Client: The target is a sulfate transporter from Dactylosporangium, possibly just one domain of it.

Target sequence: MKDALIIDGELTVAVAAEQQARLRAFLERGTAADVDLSGVTELDTAGLQLLLVARREAAQRGITLTFHNPSRAVHDVFVMAHLDLDGAPR

Starting nanobody sequence: QVQLVESGGGLVQAGDSLRLSCAASGRTSSILVMGWFRQAPGKERERVASIIIDLNLPDYADSVKGRFTISRDNAKRTLYLQMNTLKPEDTAVYYCAAHVHSGGPYWGQGTQVTVSS

Computed backbone of the complex, before any changes:
Amino acid sequence: MKDALIIDGELTVAVAAEQQARLRAFLERGTAADVDLSGVTELDTAGLQLLLVARREAAQRGITLTFHNPSRAVHDVFVMAHLDLDGAPR
Amino acid sequence: QVQLVESGGGLVQAGDSLRLSCAASGRTSSILVMGWFRQAPGKERERVASIIIDLNLPDYADSVKGRFTISRDNAKRTLYLQMNTLKPEDTAVYYCAAHVHSGGPYWGQGTQVTVSS
Repeated sequence: MKDALIIDGELTVAVAAEQQARLRAFLERGTAADVDLSGVTELDTAGLQLLLVARREAAQRGITLTFHNPSRAVHDVFVMAHLDLDGAPR
Repeated sequence: QVQLVESGGGLVQAGDSLRLSCAASGRTSSILVMGWFRQAPGKERERVASIIIDLNLPDYADSVKGRFTISRDNAKRTLYLQMNTLKPEDTAVYYCAAHVHSGGPYWGQGTQVTVSS
């Protein structure tokens, strides 16, 4: 239960189906889900929607979803869009 | 790779309206999120409004909800902020910002908005 799901490289339309399947399966395993975003170098709208959907699904199921160690680029997107980002410095 | 230029600031009276524009150039097709920030003297920069471009999904700070509207043209090259019912506390330098797929944020130079009582 304490293993993090690591997402690195691009989080874009090119990998969206694969990453969505990984995230959904990860959320179904328990009551807490830790996702490491430190390696995400590129984010498009499909990637952003993927994270938003995961957050919504976690909330609906009562799962604590945490995005850890976001790159500055990911962090700044979340701040600008007014999206919650647990544990990240501003 | 993205340049932002604000315009439309000025001196107005309380209750007036003003529309800010932000012209984006360069690799604008990679823009993911755009927004307006402001900084008043002696205060920290604060987010005013933002929009997730391809979702056309706006969000507003509580202090401006119902008074300000963020929008953009169909070509997605110009971001607007329509500011209605302006108050003296809206006085600030307003900045346009954009974040792209692989980096950012990019900032404009700012445009001054002054609201006299």

Consultant: All the structures and binding effects we discuss are computed predictions, not measurements.

Client: Would the N56G variant bind the target more weakly than the starting design, or more strongly?

Consultant: More strongly, the predictions say. Binder position 56, counting sequentially along the chain, lies in CDR2, and neither asparagine nor glycine makes a lasting contact with the target there. Glycine may let the loop bend more comfortably, but the contacts don't explain the gain. This variant becomes the working design.

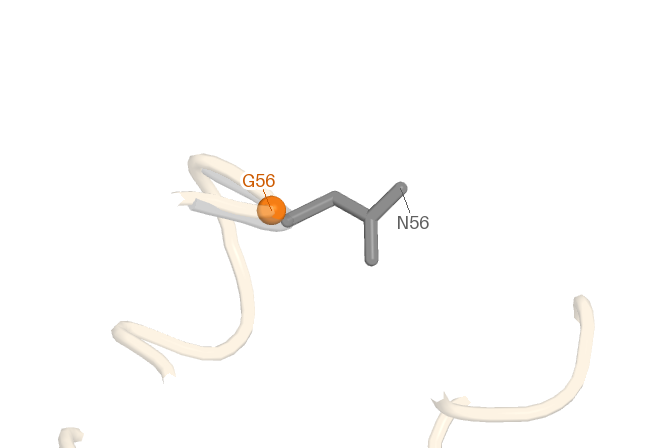
N56G has no target residue near enough to draw; in the close-ups, old side chains are gray, new ones orange and target residues blue. Throughout, dashed lines are the polar contacts of just the one model drawn; a bond that most other predictions lack is treated as absent in the text.

Client: What is your verdict on S50G: a help, a hindrance, or neither?

Consultant: A predicted hindrance. The binder's S50, in CDR2, hydrogen-bonds to the backbone of the target's M80, a helix residue. Glycine has no hydroxyl and only grazes M80. Other contacts shift, with the binder's R47 gaining a hydrogen bond to the backbone of target V79, but the lost serine bond probably matters more. We keep S50.

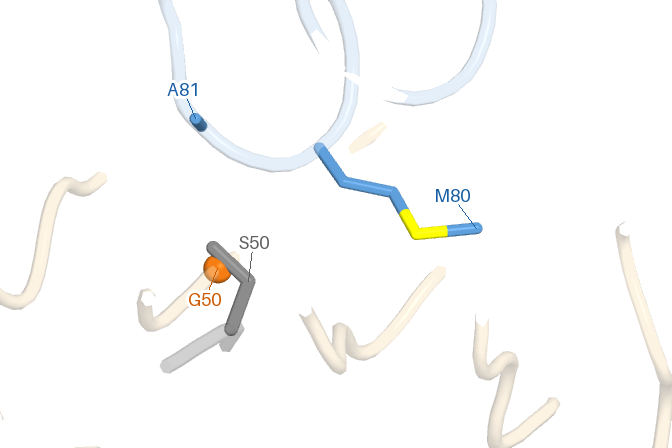
S50G is shown with target residues M80 and A81.

Client: How would you classify L32V: affinity-enhancing, affinity-reducing, or neutral?

Consultant: Affinity-enhancing, as modelled. In CDR1, the binder's L32 rests against the target's L43, D44, T45, L48 and V77, whereas the shorter valine touches only D44. The binder's neighboring V33 now reaches target V77, while its D54 loses a hydrogen bond to target T45. Leucine may be slightly crowded here, though the contacts alone don't account for the improvement. V32 joins the working design.

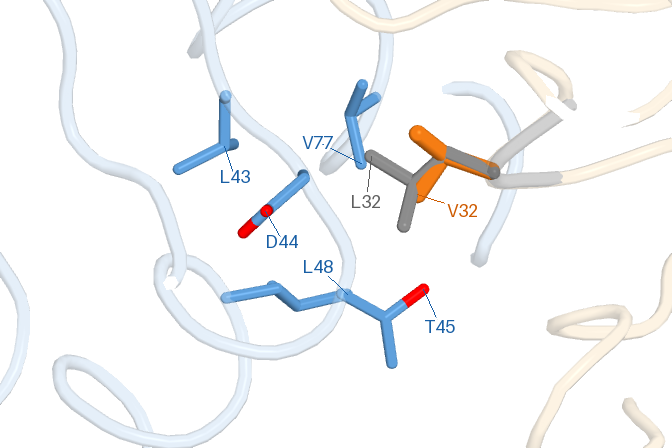
L32V is shown with target residues L43, D44, T45, L48 and V77.

Client: Do H99L and H101S together weaken or strengthen binding?

Consultant: They are predicted to strengthen it. Both lie in CDR3. The binder's H99 lies against the target's helix at A73, D76, V77 and M80. Leucine keeps all but A73, and its nonpolar side chain plausibly suits the valine and methionine better. At binder position 101, serine preserves both the contact with target D44 and the hydrogen bond to target L43, which runs backbone to backbone and needs no histidine ring. The credit can't be divided, and both replacements carry forward.

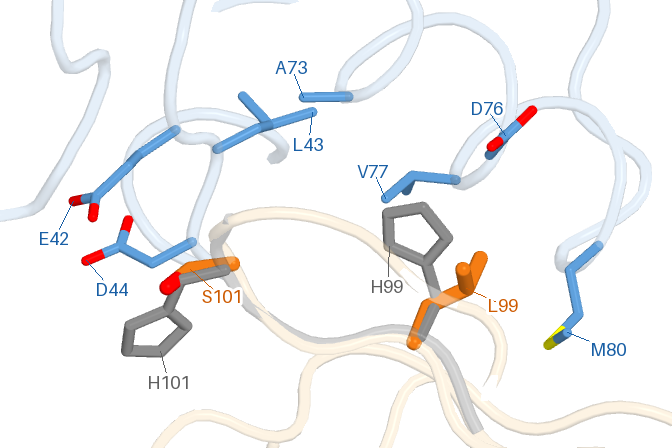
H99L and H101S are shown with target residues E42, L43, D44, A73, D76, V77 and M80.

Client: Can you tell me whether S102R with G103S loosens or tightens the binder's grip?

Consultant: The pair is expected to loosen it. In CDR3, the binder's S102 just brushes the target's loop residues T41 and E42, while arginine lies against E42 and forms a salt bridge with it. Binder position 103 has no stable target contact as glycine or serine. Farther off, the binder's L55 loses touch with target Q49. The salt bridge looks attractive, but this variant alone can't tell us what each replacement does. We take neither.

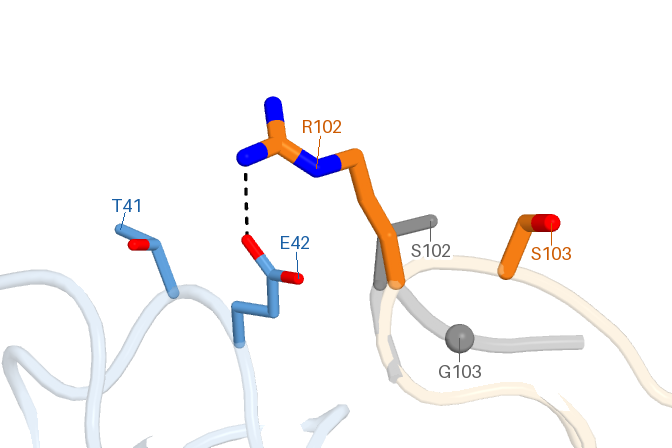
S102R and G103S are shown with target residues T41 and E42.

Client: Would a variant with V32P and D59N bind more weakly than the working design, or more strongly?

Consultant: Much more weakly, by prediction, with no reliable binding arrangement emerging. In the working design, the binder's V32 touches target D44, and its D59, in CDR2, rests against and hydrogen-bonds to the target's loop residue H82. Proline could distort the CDR1 backbone, and asparagine removes a negative charge that may suit the histidine. Either or both could be responsible, so V32 and D59 stay.

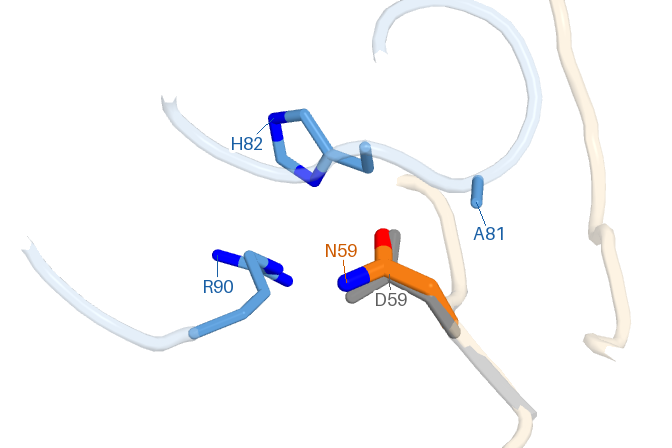
D59N, with the variant laid onto the working design's pose, is shown with target residues A81, H82 and R90.

Client: Are L57I and G103S together a help, a hindrance, or neither?

Consultant: A hindrance, according to the predictions. Neither binder position, 57 in CDR2 or 103 in CDR3, holds a contact with the target before or after. The binder's S101 gains a contact with target E42, which doesn't explain a loss. G103S has now appeared in two poorer variants, which is suggestive but doesn't isolate it. The working design stands.

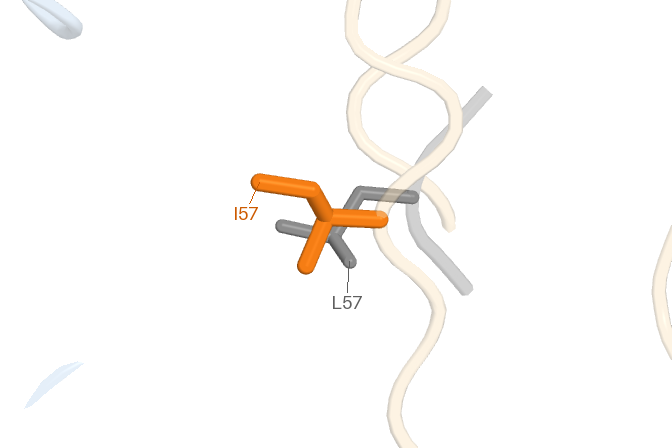
L57I is shown, with no target residue close enough to draw.

Client: Would you class L57I with P105M as affinity-enhancing, affinity-reducing, or neutral?

Consultant: Strongly affinity-reducing, as computed. Binder position 57 again stays clear of the target. The binder's P105, in CDR3, only skims target M80, and methionine there presses against it. Meanwhile the binder's F37, R47 and S50 all lose their packing with M80. The new methionine may intrude on the pocket those residues form, trading several contacts for one, though L57I could contribute too. Both are left out.

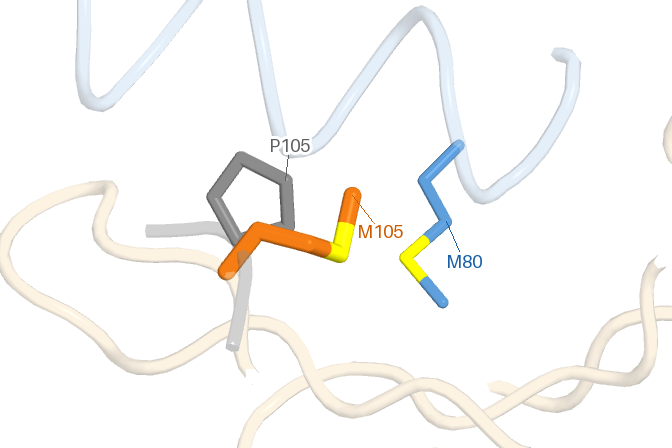
P105M is shown with target residue M80.

Client: Does S102R on its own weaken or strengthen binding?

Consultant: Neither; predicted binding holds about steady. Arginine again turns the binder's light touch on target T41 and E42 into close contact and a salt bridge with E42. On a loop that is probably exposed to water, the attraction may only repay the cost of shedding that water and immobilizing a long side chain. We keep S102.

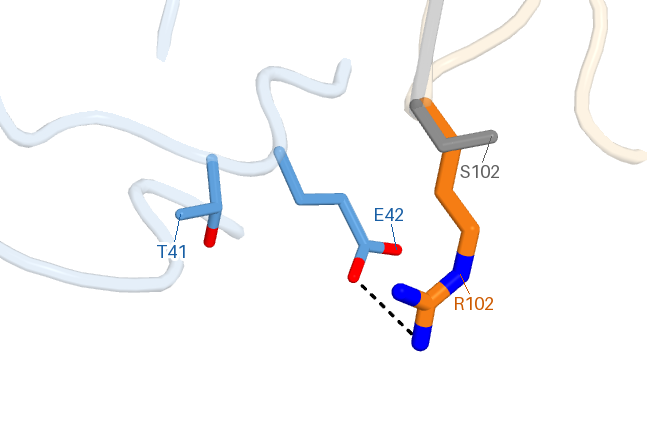
S102R is shown with target residues T41 and E42.

Client: Do V32A and D59Y together loosen the grip or tighten it?

Consultant: They are predicted to loosen it greatly, and the complex can't be modelled with confidence. Alanine offers less surface than the binder's V32 for meeting target D44. Tyrosine puts a bulky, uncharged ring where the binder's D59 hydrogen-bonds to target H82. Both variants that change these two positions fare badly, but neither separates them. The working design is unchanged.

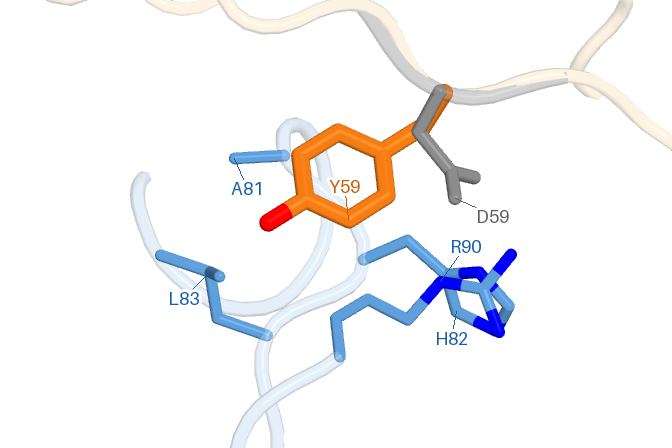
D59Y, with the variant laid onto the working design's pose, is shown with target residues A81, H82, L83 and R90.

Client: Would G103S alone bind more weakly than the working design, or more strongly?

Consultant: More weakly, the predictions suggest. Binder position 103 still makes no lasting target contact, but its neighbors S101 and S102 gain contacts with target E42, while the binder's L55 loses target Q49. CDR3 may need a backbone shape that glycine adopts more easily than serine. This replacement could by itself account for the losses in its pairings with S102R and L57I. G103 stays.

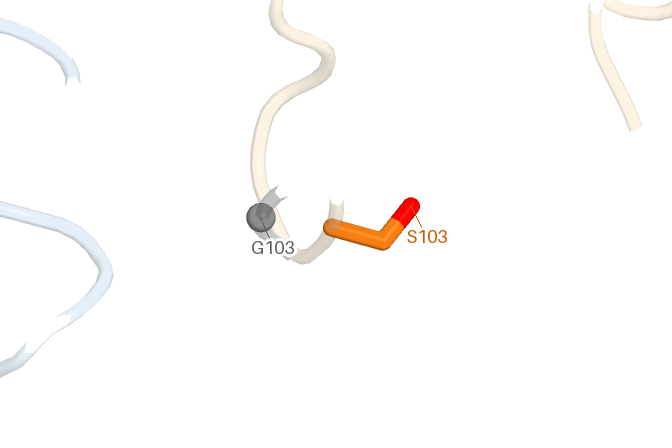
G103S is shown, with no target residue close enough to draw.

Client: What is your verdict on L99F: help, hindrance, or neither?

Consultant: A large predicted hindrance. The binder's L99 nestles against target D76, V77 and M80, and phenylalanine loses V77. Despite some gains elsewhere, the binder's V33 lets go of target A81, and its R47 loses both packing and a hydrogen bond with target H82. Histidine had a ring here too, but the larger benzene ring may fit poorly enough to disturb the surrounding interface. We keep leucine.

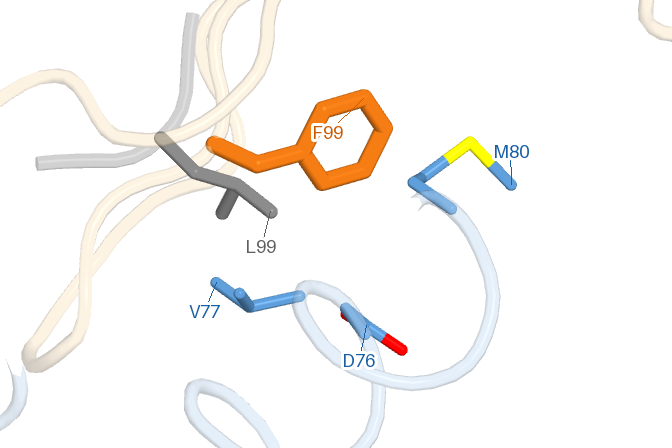
L99F is shown with target residues D76, V77 and M80.

Client: How would you classify V33M for affinity: enhancing, reducing, or neutral?

Consultant: Sharply reducing, by prediction, with no trustworthy placement on the target. The binder's V33, in CDR1, sits against the target's M80 and A81. Methionine is also nonpolar, but it is longer, so I infer that this spot lacks room for it. V33 remains.

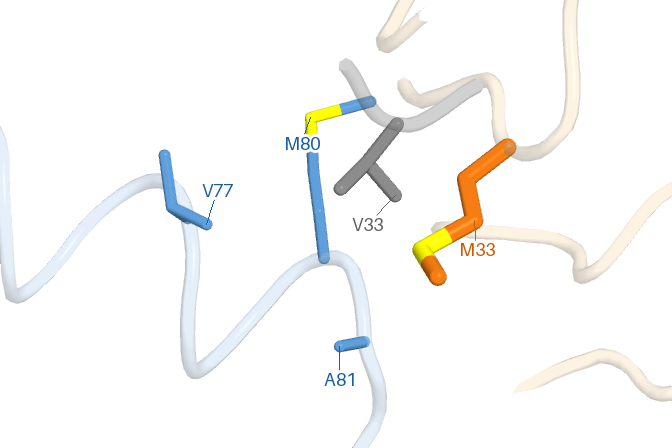
V33M is shown with target residues V77, M80 and A81.

Client: Does G35N weaken or strengthen binding?

Consultant: It weakens predicted binding severely, leaving no dependable model of the complex. The binder's G35, at the end of CDR1, makes only slight contact with target M80. Having no side chain may be its contribution, since asparagine would put a polar group into space the methionine probably needs. We keep glycine.

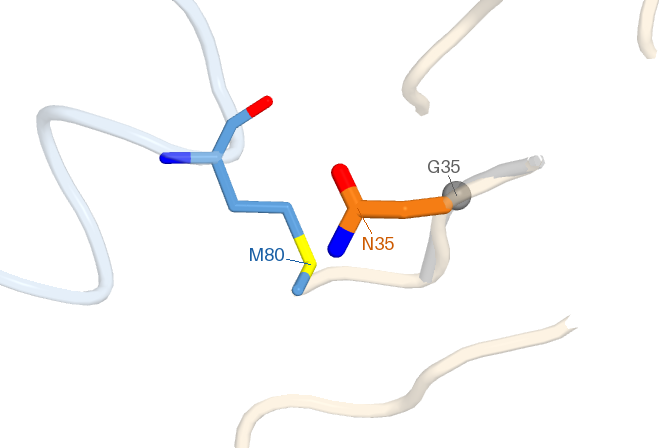
G35N, with the variant laid onto the working design's pose, is shown with target residue M80.

Client: Can you tell me whether G104T loosens or tightens the grip?

Consultant: It is expected to loosen it a great deal, and how the variant would sit on the target is uncertain. The binder's G104, in CDR3, lightly touches the target's helix at R72 and D76. Such faint contacts explain little, but branched threonine permits fewer backbone shapes than glycine and may bend the loop out of place. G104 stays.

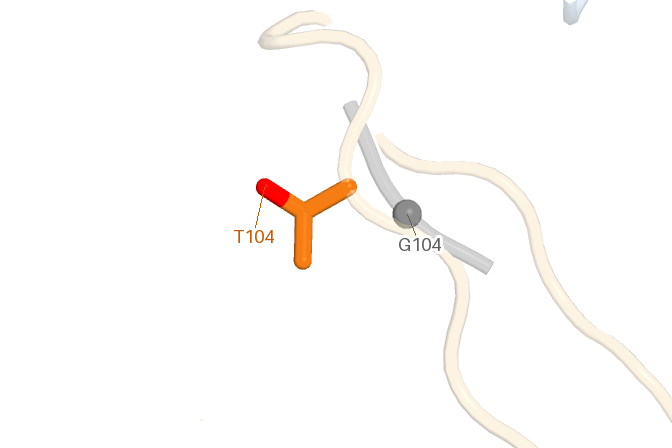
G104T is shown with the variant laid onto the working design's pose, and no target residue is close enough to draw.

Client: Would the D54S variant bind more weakly or more strongly?

Consultant: Far more weakly, as modelled. The binder's D54, in CDR2, rests on the target's helix residue T45. Serine loses that contact, and the whole binder shifts. Its framework residues gain contacts, F37 with target D76 and V79, and E44 with target R72, while its V32, V33 and R47 lose their packing with target D44, A81 and M80, respectively. The aspartate seems to help hold the binder in position, so we retain it.

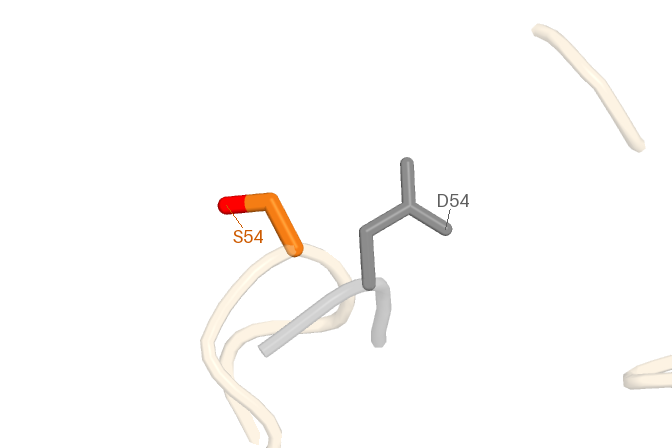
D54S is shown with the old binder laid onto the new pose, and no target residue is close enough to draw.

Client: Is P105G a help, a hindrance, or neither?

Consultant: A major hindrance, the predictions say, with no convincing bound arrangement. The binder's P105 has little contact with target M80, but its ring restrains the CDR3 backbone, whereas glycine frees it. Methionine, in the earlier pair, also removes that restraint, so proline's value may lie in shaping the loop. P105 stays.

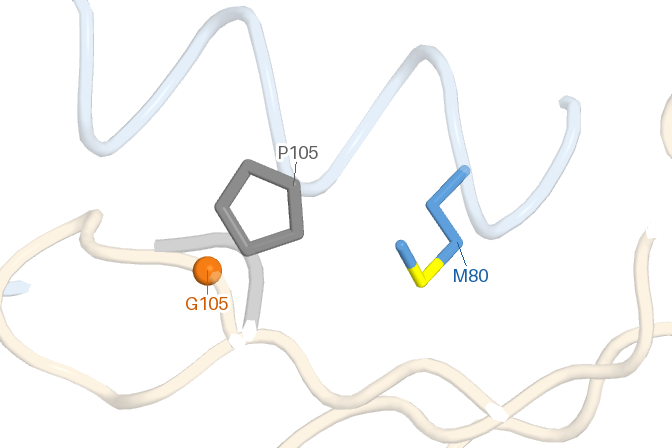
P105G, with the variant laid onto the working design's pose, is shown with target residue M80.

Client: Which design comes out best overall?

Consultant: The working design carrying L32V, N56G, H99L and H101S. It is predicted to bind far better than the starting nanobody, and its interface is modelled with confidence.

Final sequence: QVQLVESGGGLVQAGDSLRLSCAASGRTSSIVVMGWFRQAPGKERERVASIIIDLGLPDYADSVKGRFTISRDNAKRTLYLQMNTLKPEDTAVYYCAALVSSGGPYWGQGTQVTVSS

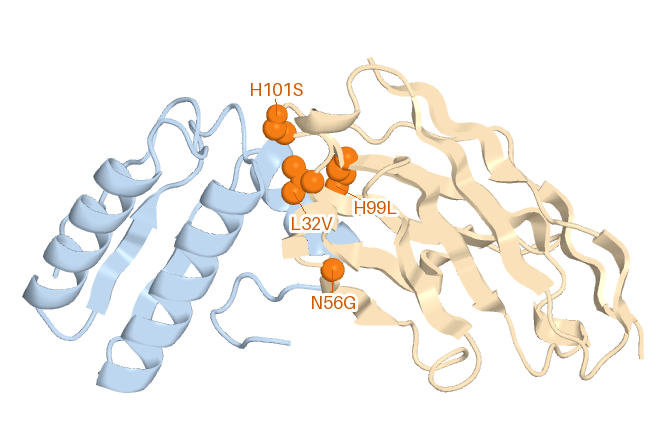
The whole final complex is shown with the target pale blue, the binder pale orange, and side chains that differ from the start as orange spheres.

Client: What does this target want from a binder?

Consultant: The predictions favor a snug, largely nonpolar pocket around the target's M80, formed by the binder's V33, F37, R47 and L99, with G35 leaving room and the S50 hydroxyl bonding to M80's backbone. Beside it, the binder's R47 and D59 supply hydrogen bonds to target H82. The binder's I52, D54 and L55 cover the target helix bearing T45, L48 and Q49, with aspartate preferred to serine at 54. Along the target's L43 and D44, the favored design has a compact valine at binder position 32 and a backbone hydrogen bond from binder position 101.

Loop shape appears to matter as well, with glycine favored at binder positions 56, 103 and 104, and proline at 105. The predictions argue against extra bulk near target M80, against removing the binder's S50 hydroxyl, and against changing its V32 and D59 together. They show no clear reward for a salt bridge to target E42, and overall they favor side chains that fit over ones that simply add contacts.